Engineer: The target is a DUF1462 family protein from Ignavibacteria, possibly just one domain of it, and the site spans helices and nearby loops.

Its sequence is: MQSKIKLQIFGMPIAACDENKTWRAASNMVFRKITDKFGSIVECEYIELYSPESFSHSEVMKLLKENNEKPPYIFINNELVKSNGKLSERVIITEIEKVFLINTKGNT

The starting binder is a nanobody: EVQLVESGGGVVQPGGSLRLSCVASRITLSTNYNAWYRQTPGNQRDWLATIMVRGITIYADSVKGRFTVSRDNAKNTVYLQMNSLRPEDTALYYCRDIDNDYWGQGTLVTVSS

Here is the predicted structure of the unmutated complex.
Amino acid sequence: MQSKIKLQIFGMPIAACDENKTWRAASNMVFRKITDKFGSIVECEYIELYSPESFSHSEVMKLLKENNEKPPYIFINNELVKSNGKLSERVIITEIEKVFLINTKGNT
Amino acid sequence: EVQLVESGGGVVQPGGSLRLSCVASRITLSTNYNAWYRQTPGNQRDWLATIMVRGITIYADSVKGRFTVSRDNAKNTVYLQMNSLRPEDTALYYCRDIDNDYWGQGTLVTVSS
């Protein structure tokens, strides 16, 4: 059985003095690699923090308010799987693979 | 040099079956993600199926239940079993080693009455 997986990355705007250089750009590079591997089964979305879209995500607003977990925030199927640090396609692929392993039905 | 070579394409009637093969040289397929795509003239390549390193398979909705991807690690070969073929499955079919970004040359499948 095969369900769609939602991958969302929430990131801060970054000042232009950083080399190459927004979390949106970094996320889009990761998304291309994810789409290469998983096709249309993984639906990818970047959401800029403090945009109107980000305010509709209550767990993200809680993370920002509590300030214990630093962005970027990576959510898979509405659960936070990684925060703080560089976006690593390898880490994200590993977390997606865990979803497929869970979905293979350990009920027997 | 690295090569991926597809074979097994041909002409088949609607409802028929074909099995495509993709044999690799100078890379090992079993340590990588491998995938099948197809392309009709004037269109982008469409993703069909992926087989992961651990052997888990995923499929595009358009082929799920009709196509099966598998891998024979001893033969360094990935297969696409295509059943219940339809005229809209007519295309050039490619395999890809995703991790190394190598493509095969393609094998033509024509489904016609």

How do they meet?

Analyst: Every complex here is a computed model, so each binding outcome is a prediction rather than a measurement. Numbering runs sequentially along each chain, with no antibody scheme.

The binder's Y33 in CDR1 lies against target K37 and F38 and hydrogen-bonds to E97. CDR2 covers the target's hydrophobic F38, I41, F100 and L101, while R96 and D99 in CDR3 form salt bridges with target D36 and K37, respectively. Each candidate is compared with its parent, the best design so far.

Engineer: What does M52F/R54T/I58L do?

Analyst: Predicted affinity is about unchanged, so the parent stays. In CDR2, F52 still meets target F38 and F100, and L58 keeps isoleucine's partners, suggesting that this patch accepts other hydrophobic shapes. Binder positions 54 and 56 lose contact with target L101, and Y33 with target F38, at no evident net cost.

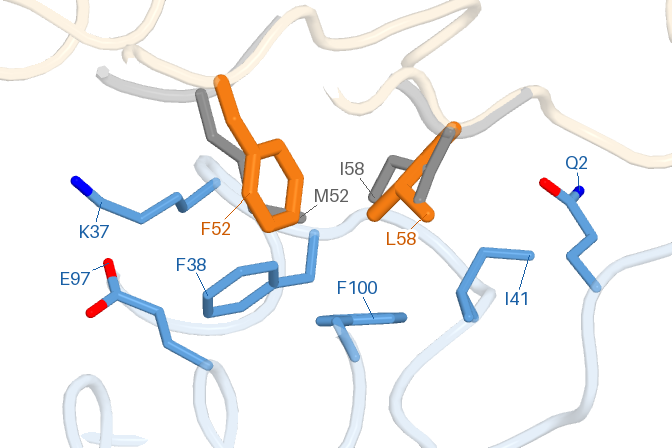
I58L and M52F near target F38, I41 and F100, with old side chains gray, new ones orange and target residues blue. Dashes in these pictures mark polar contacts in a single prediction; the text follows the consensus of the predictions, so the two can differ.

Engineer: How about I56M/T57F/D99Y?

Analyst: It ranks far worse, with no reliable binding pose. In the parent, I56 rests on target F100 and L101, while T57 only grazes target Q2. Tyrosine at 99 cannot replace the charge that pairs with target K37, a plausible cause, though the other mutations may contribute.

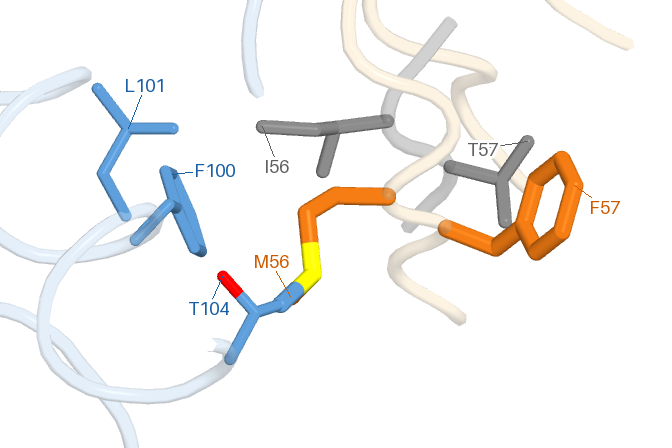
I56M and T57F with target F100, L101 and T104.

Engineer: And Y33D/I58Q?

Analyst: Predicted affinity decreases sharply, and the binder's placement is uncertain. Aspartate removes the ring lying on target K37 and F38 and could bring negative charge near E97. Glutamine makes binder position 58 polar where it faced target F38, I41 and F100. Either could be costly.

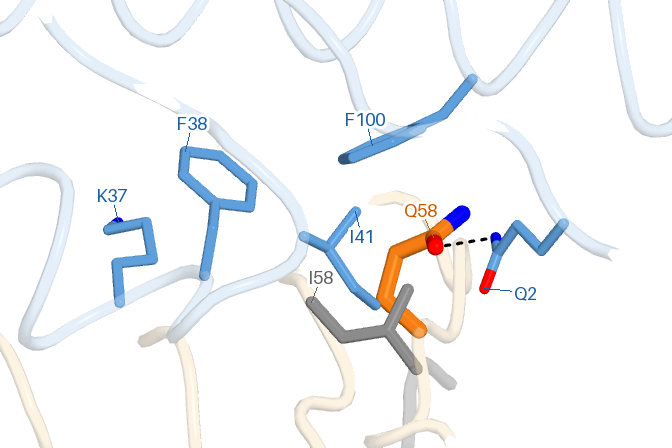
I58Q with target Q2, K37, F38, I41 and F100.

Engineer: What happens with Y33L/I56P/I58G?

Analyst: This candidate ranks far worse. No dependable pose emerges, so I can only infer why. Leucine cannot make Y33's hydrogen bond to target E97, proline may distort CDR2, and glycine removes a side chain from the hydrophobic patch.

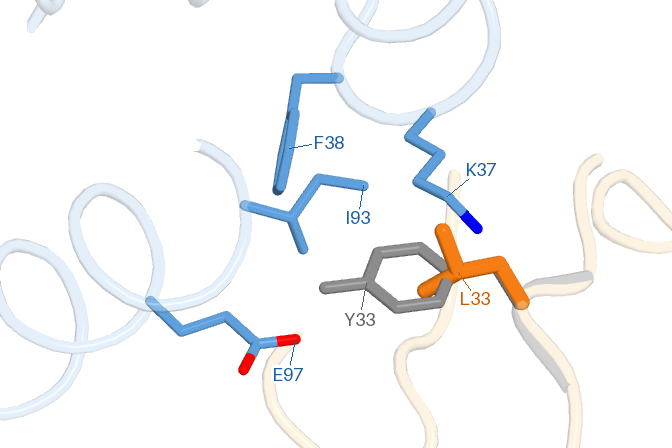
Y33L laid onto the parent's pose, with target K37, F38, I93 and E97.

Engineer: What about T57V/R96K?

Analyst: Predicted affinity decreases. Binder V57 only brushes target Q2, as threonine does, and K96 keeps the salt bridge to target D36. However, the binder's D101 now sits close to that same aspartate. Repulsion between them may explain the loss, or lysine may hold D36 less well than arginine's broad charged group.

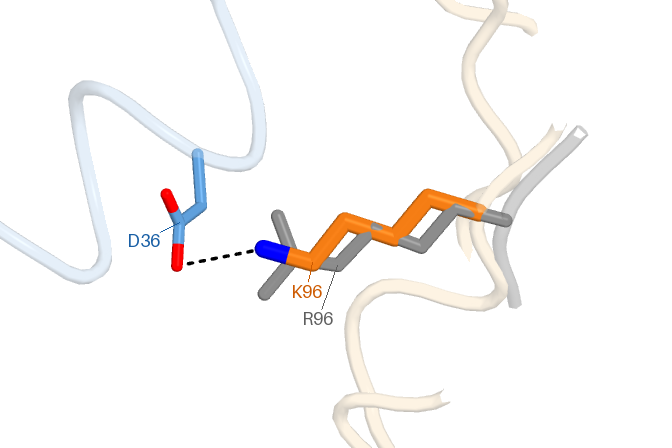
R96K beside target D36.

Engineer: How does I58F/I98V fare?

Analyst: It ranks better and becomes the parent. Binder F58 keeps target F38, I41 and F100 and also reaches Q2, while the smaller V98 in CDR3 still sits against target D36 and K37. The binder's M52 trades contact with target F38 for E97. Either mutation could be improving the fit.

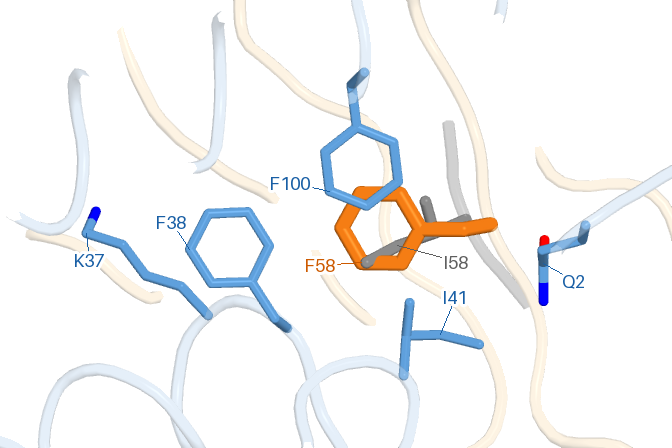
I58F among target Q2, K37, F38, I41 and F100.

Engineer: From there, what does T31D/F58L give?

Analyst: Predicted affinity increases, and both mutations carry forward. Binder L58 gives up target Q2 but retains the hydrophobic patch, so the ring seems dispensable. Binder M52 returns from target E97 to F38, and R54 loses its packing against target L101. Position 31 in CDR1 has no lasting contact before or after, and the contacts don't clearly explain the gain.

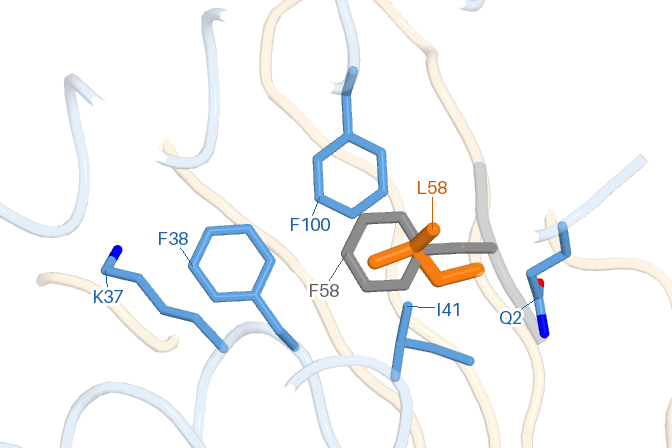
F58L with target Q2, K37, F38, I41 and F100.

Engineer: And N32D/R54T/Y59W?

Analyst: These are predicted to stabilize the complex, making this the new parent. In CDR2, W59 keeps the backbone hydrogen bond to target Q2 and adds packing against it, plausibly thanks to its larger ring system. Binder position 32 stays without a steady partner, and T54 drops a marginal touch on target L101. Tryptophan offers the visible explanation, but its effect isn't isolated.

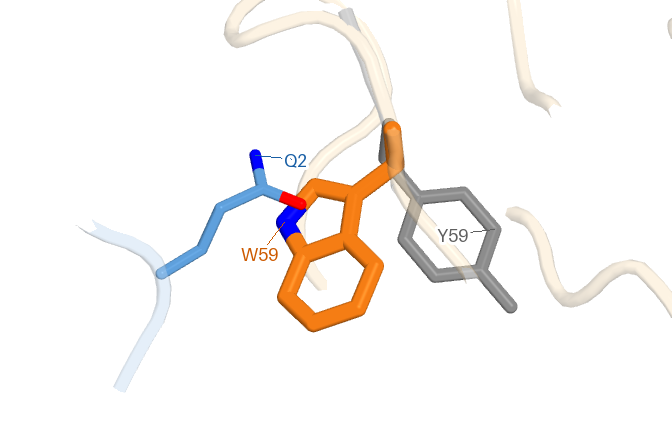
Y59W beside target Q2.

Engineer: What comes of Y33V/W59R/R96Q?

Analyst: It ranks far worse, and the model cannot place the binder confidently. Valine lacks the ring and hydroxyl that Y33 uses on target K37, F38 and E97. Glutamine lacks the charge for a salt bridge to target D36, and arginine replaces the tryptophan against target Q2. Several losses may add up.

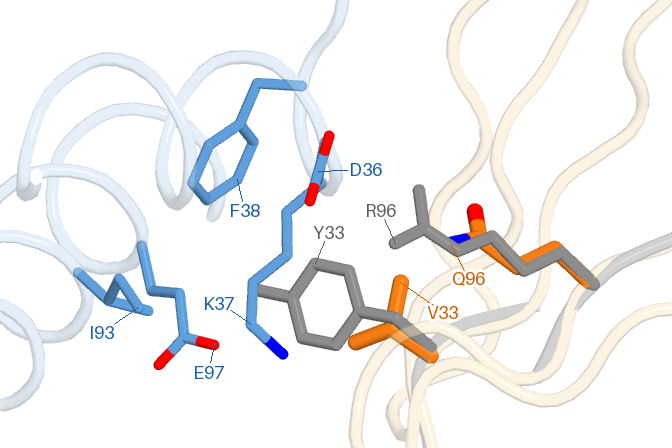
Y33V and R96Q laid onto the parent's pose, with target D36, K37, F38 and E97.

Engineer: How does Y33G/I56V compare?

Analyst: There is a large decrease in predicted affinity. Binder G33 scarcely reaches target K37 and loses F38 and the hydrogen bond to E97. The shorter V56 keeps the parent's contact with target T104 but loses F100. The salt bridge from framework D61 to target K4 also disappears, suggesting that the disturbance spreads beyond the trimmed side chains.

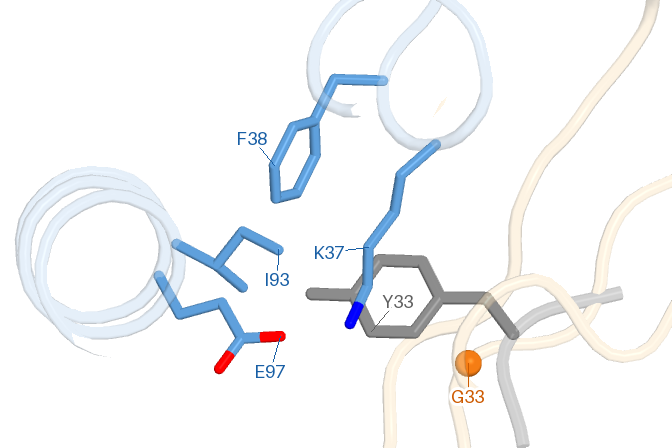
Y33G with target K37, F38, I93 and E97.

Engineer: What about W59Y/V98I?

Analyst: Restoring those starting residues ranks worse. Binder Y59 keeps its backbone hydrogen bond to target Q2 but loses the packing, although framework K64 now meets Q2. Binder I98 still touches target D36 and K37, while R96 loses its packing on D36. This supports keeping W59 and V98 together, without showing which matters more.

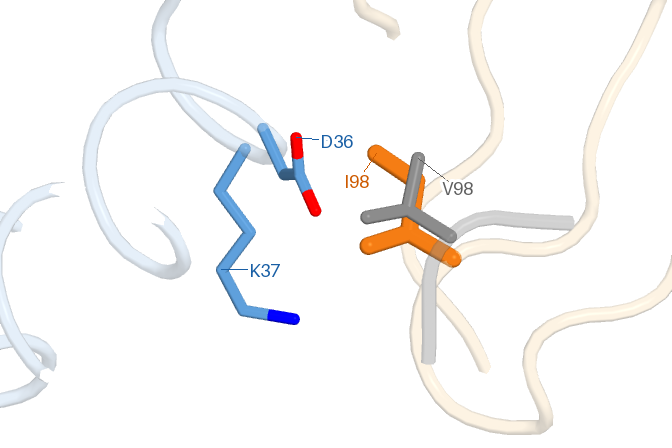
V98I beside target D36 and K37.

Engineer: And Y33G/L58V?

Analyst: The pair is predicted to destabilize the complex greatly, leaving no trustworthy pose. Glycine again strips away Y33's packing and hydrogen bond, and valine may be too short to cover target F38 and F100 as leucine does.

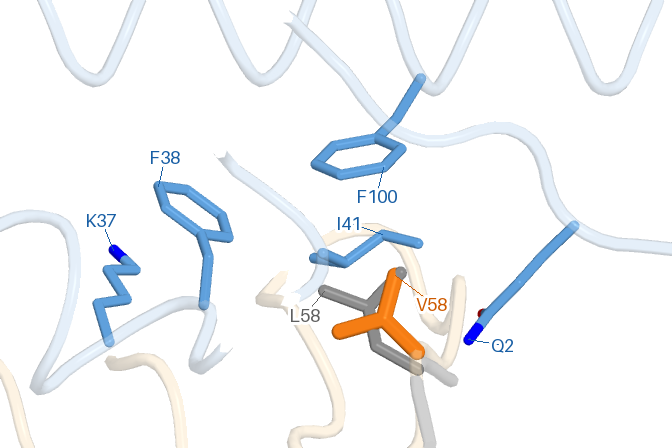
L58V with target Q2, K37, F38, I41 and F100.

Engineer: What does W59L/R96L do?

Analyst: Predicted affinity decreases steeply. Binder L96 loses both the salt bridge and the packing with target D36, a charged partner ill suited to leucine. Binder L59 retains only the backbone hydrogen bond to target Q2, which needs no particular side chain, and I56 loses target T104. The missing charge pair is probably part of the cost.

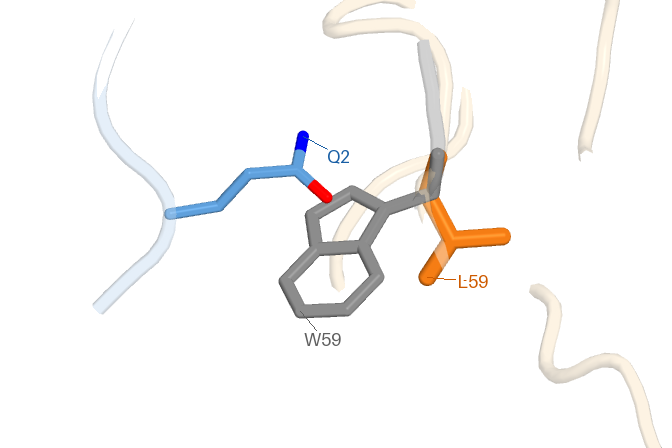
W59L beside target Q2.

Engineer: How about Y33R/T57Y/D99T?

Analyst: That candidate ranks far worse, with its pose unresolved. Arginine at 33 might pair with target E97, but it would also bring positive charge toward target K37, just as D99T removes that lysine's acidic partner. The parent's T57 hardly meets the target, so the role of tyrosine there is unclear.

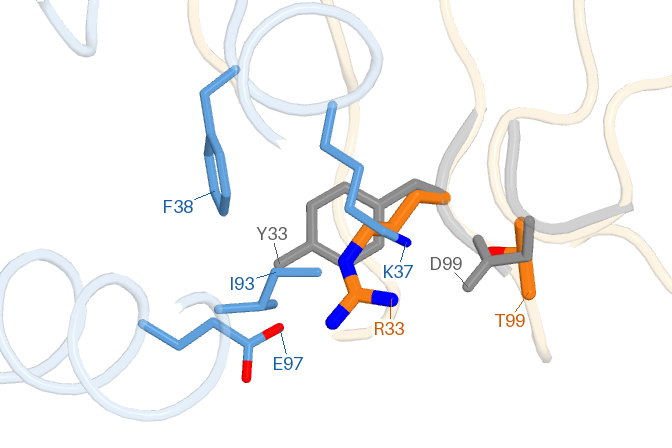
Y33R and D99T laid onto the parent's pose, with target K37, F38, I93 and E97.

Engineer: What is the outcome for V98I/D99F?

Analyst: It is predicted to destabilize the complex severely, and no convincing arrangement appears. Isoleucine at 98 is compatible with a defined interface in other designs, so suspicion falls mainly on F99, which replaces the acid facing target K37 with a bulky, uncharged ring.

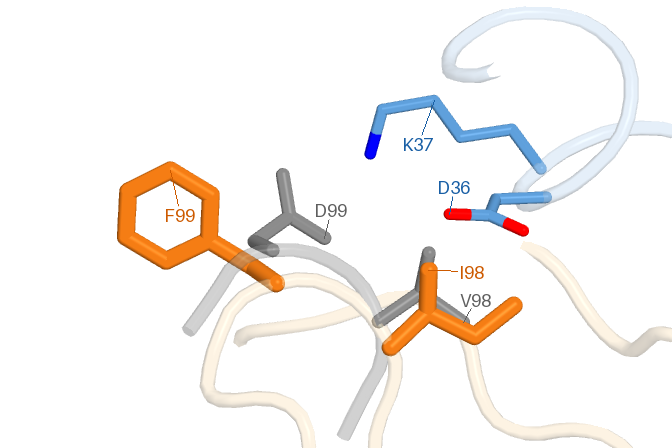
V98I and D99F with target D36 and K37.

Engineer: And M52E/D99T?

Analyst: It ranks far worse, without a reliable pose, and the parent stays. Glutamate puts a charge where methionine lies against target F100, and threonine cannot form the salt bridge to target K37. Both are plausible penalties, and they can't be separated here.

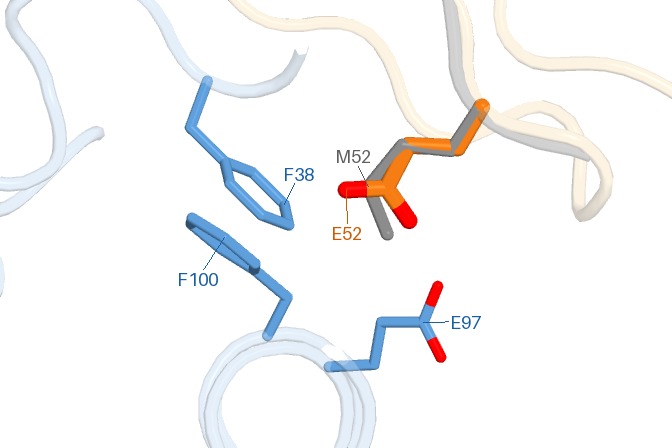
M52E laid onto the parent's pose, with target F38, E97 and F100.

Engineer: Which design is best overall?

Analyst: The one carrying T31D/N32D/R54T/I58L/Y59W/I98V. It ranks far better than the start and has a confidently predicted interface.

Its sequence is: EVQLVESGGGVVQPGGSLRLSCVASRITLSDDYNAWYRQTPGNQRDWLATIMVTGITLWADSVKGRFTVSRDNAKNTVYLQMNSLRPEDTALYYCRDVDNDYWGQGTLVTVSS

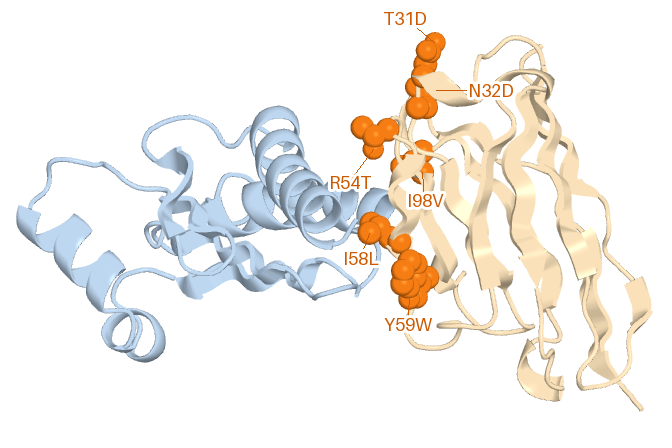
The whole final complex, with the target pale blue, the binder pale orange and side chains that differ from the start as orange spheres.

Engineer: What does this target want from a binder?

Analyst: The predictions favor tyrosine at binder position 33, combining packing on target K37 and F38 with a hydrogen bond to E97. They also favor arginine at 96 and aspartate at 99, opposite target D36 and K37. Every candidate replacing one of these ranks worse, usually far worse, though always alongside other mutations.

In CDR2, they favor hydrophobic M52, I56 and L58 around target F100, with L58 also covering F38. Tryptophan at 59 against target Q2 and a compact valine at 98 are preferred as a pair. The binder's unchanged supports are W47 on target F38, G39 and I41, Y37 and T50 hydrogen-bonding to the target backbone, and D61 paired with target K4. Binder positions 31, 32 and 54 accept changes but end up with no steady contact.

For higher predicted affinity, avoid removing the tyrosine at 33, neutralizing either CDR3 salt bridge, or facing the hydrophobic patch with polar or undersized side chains.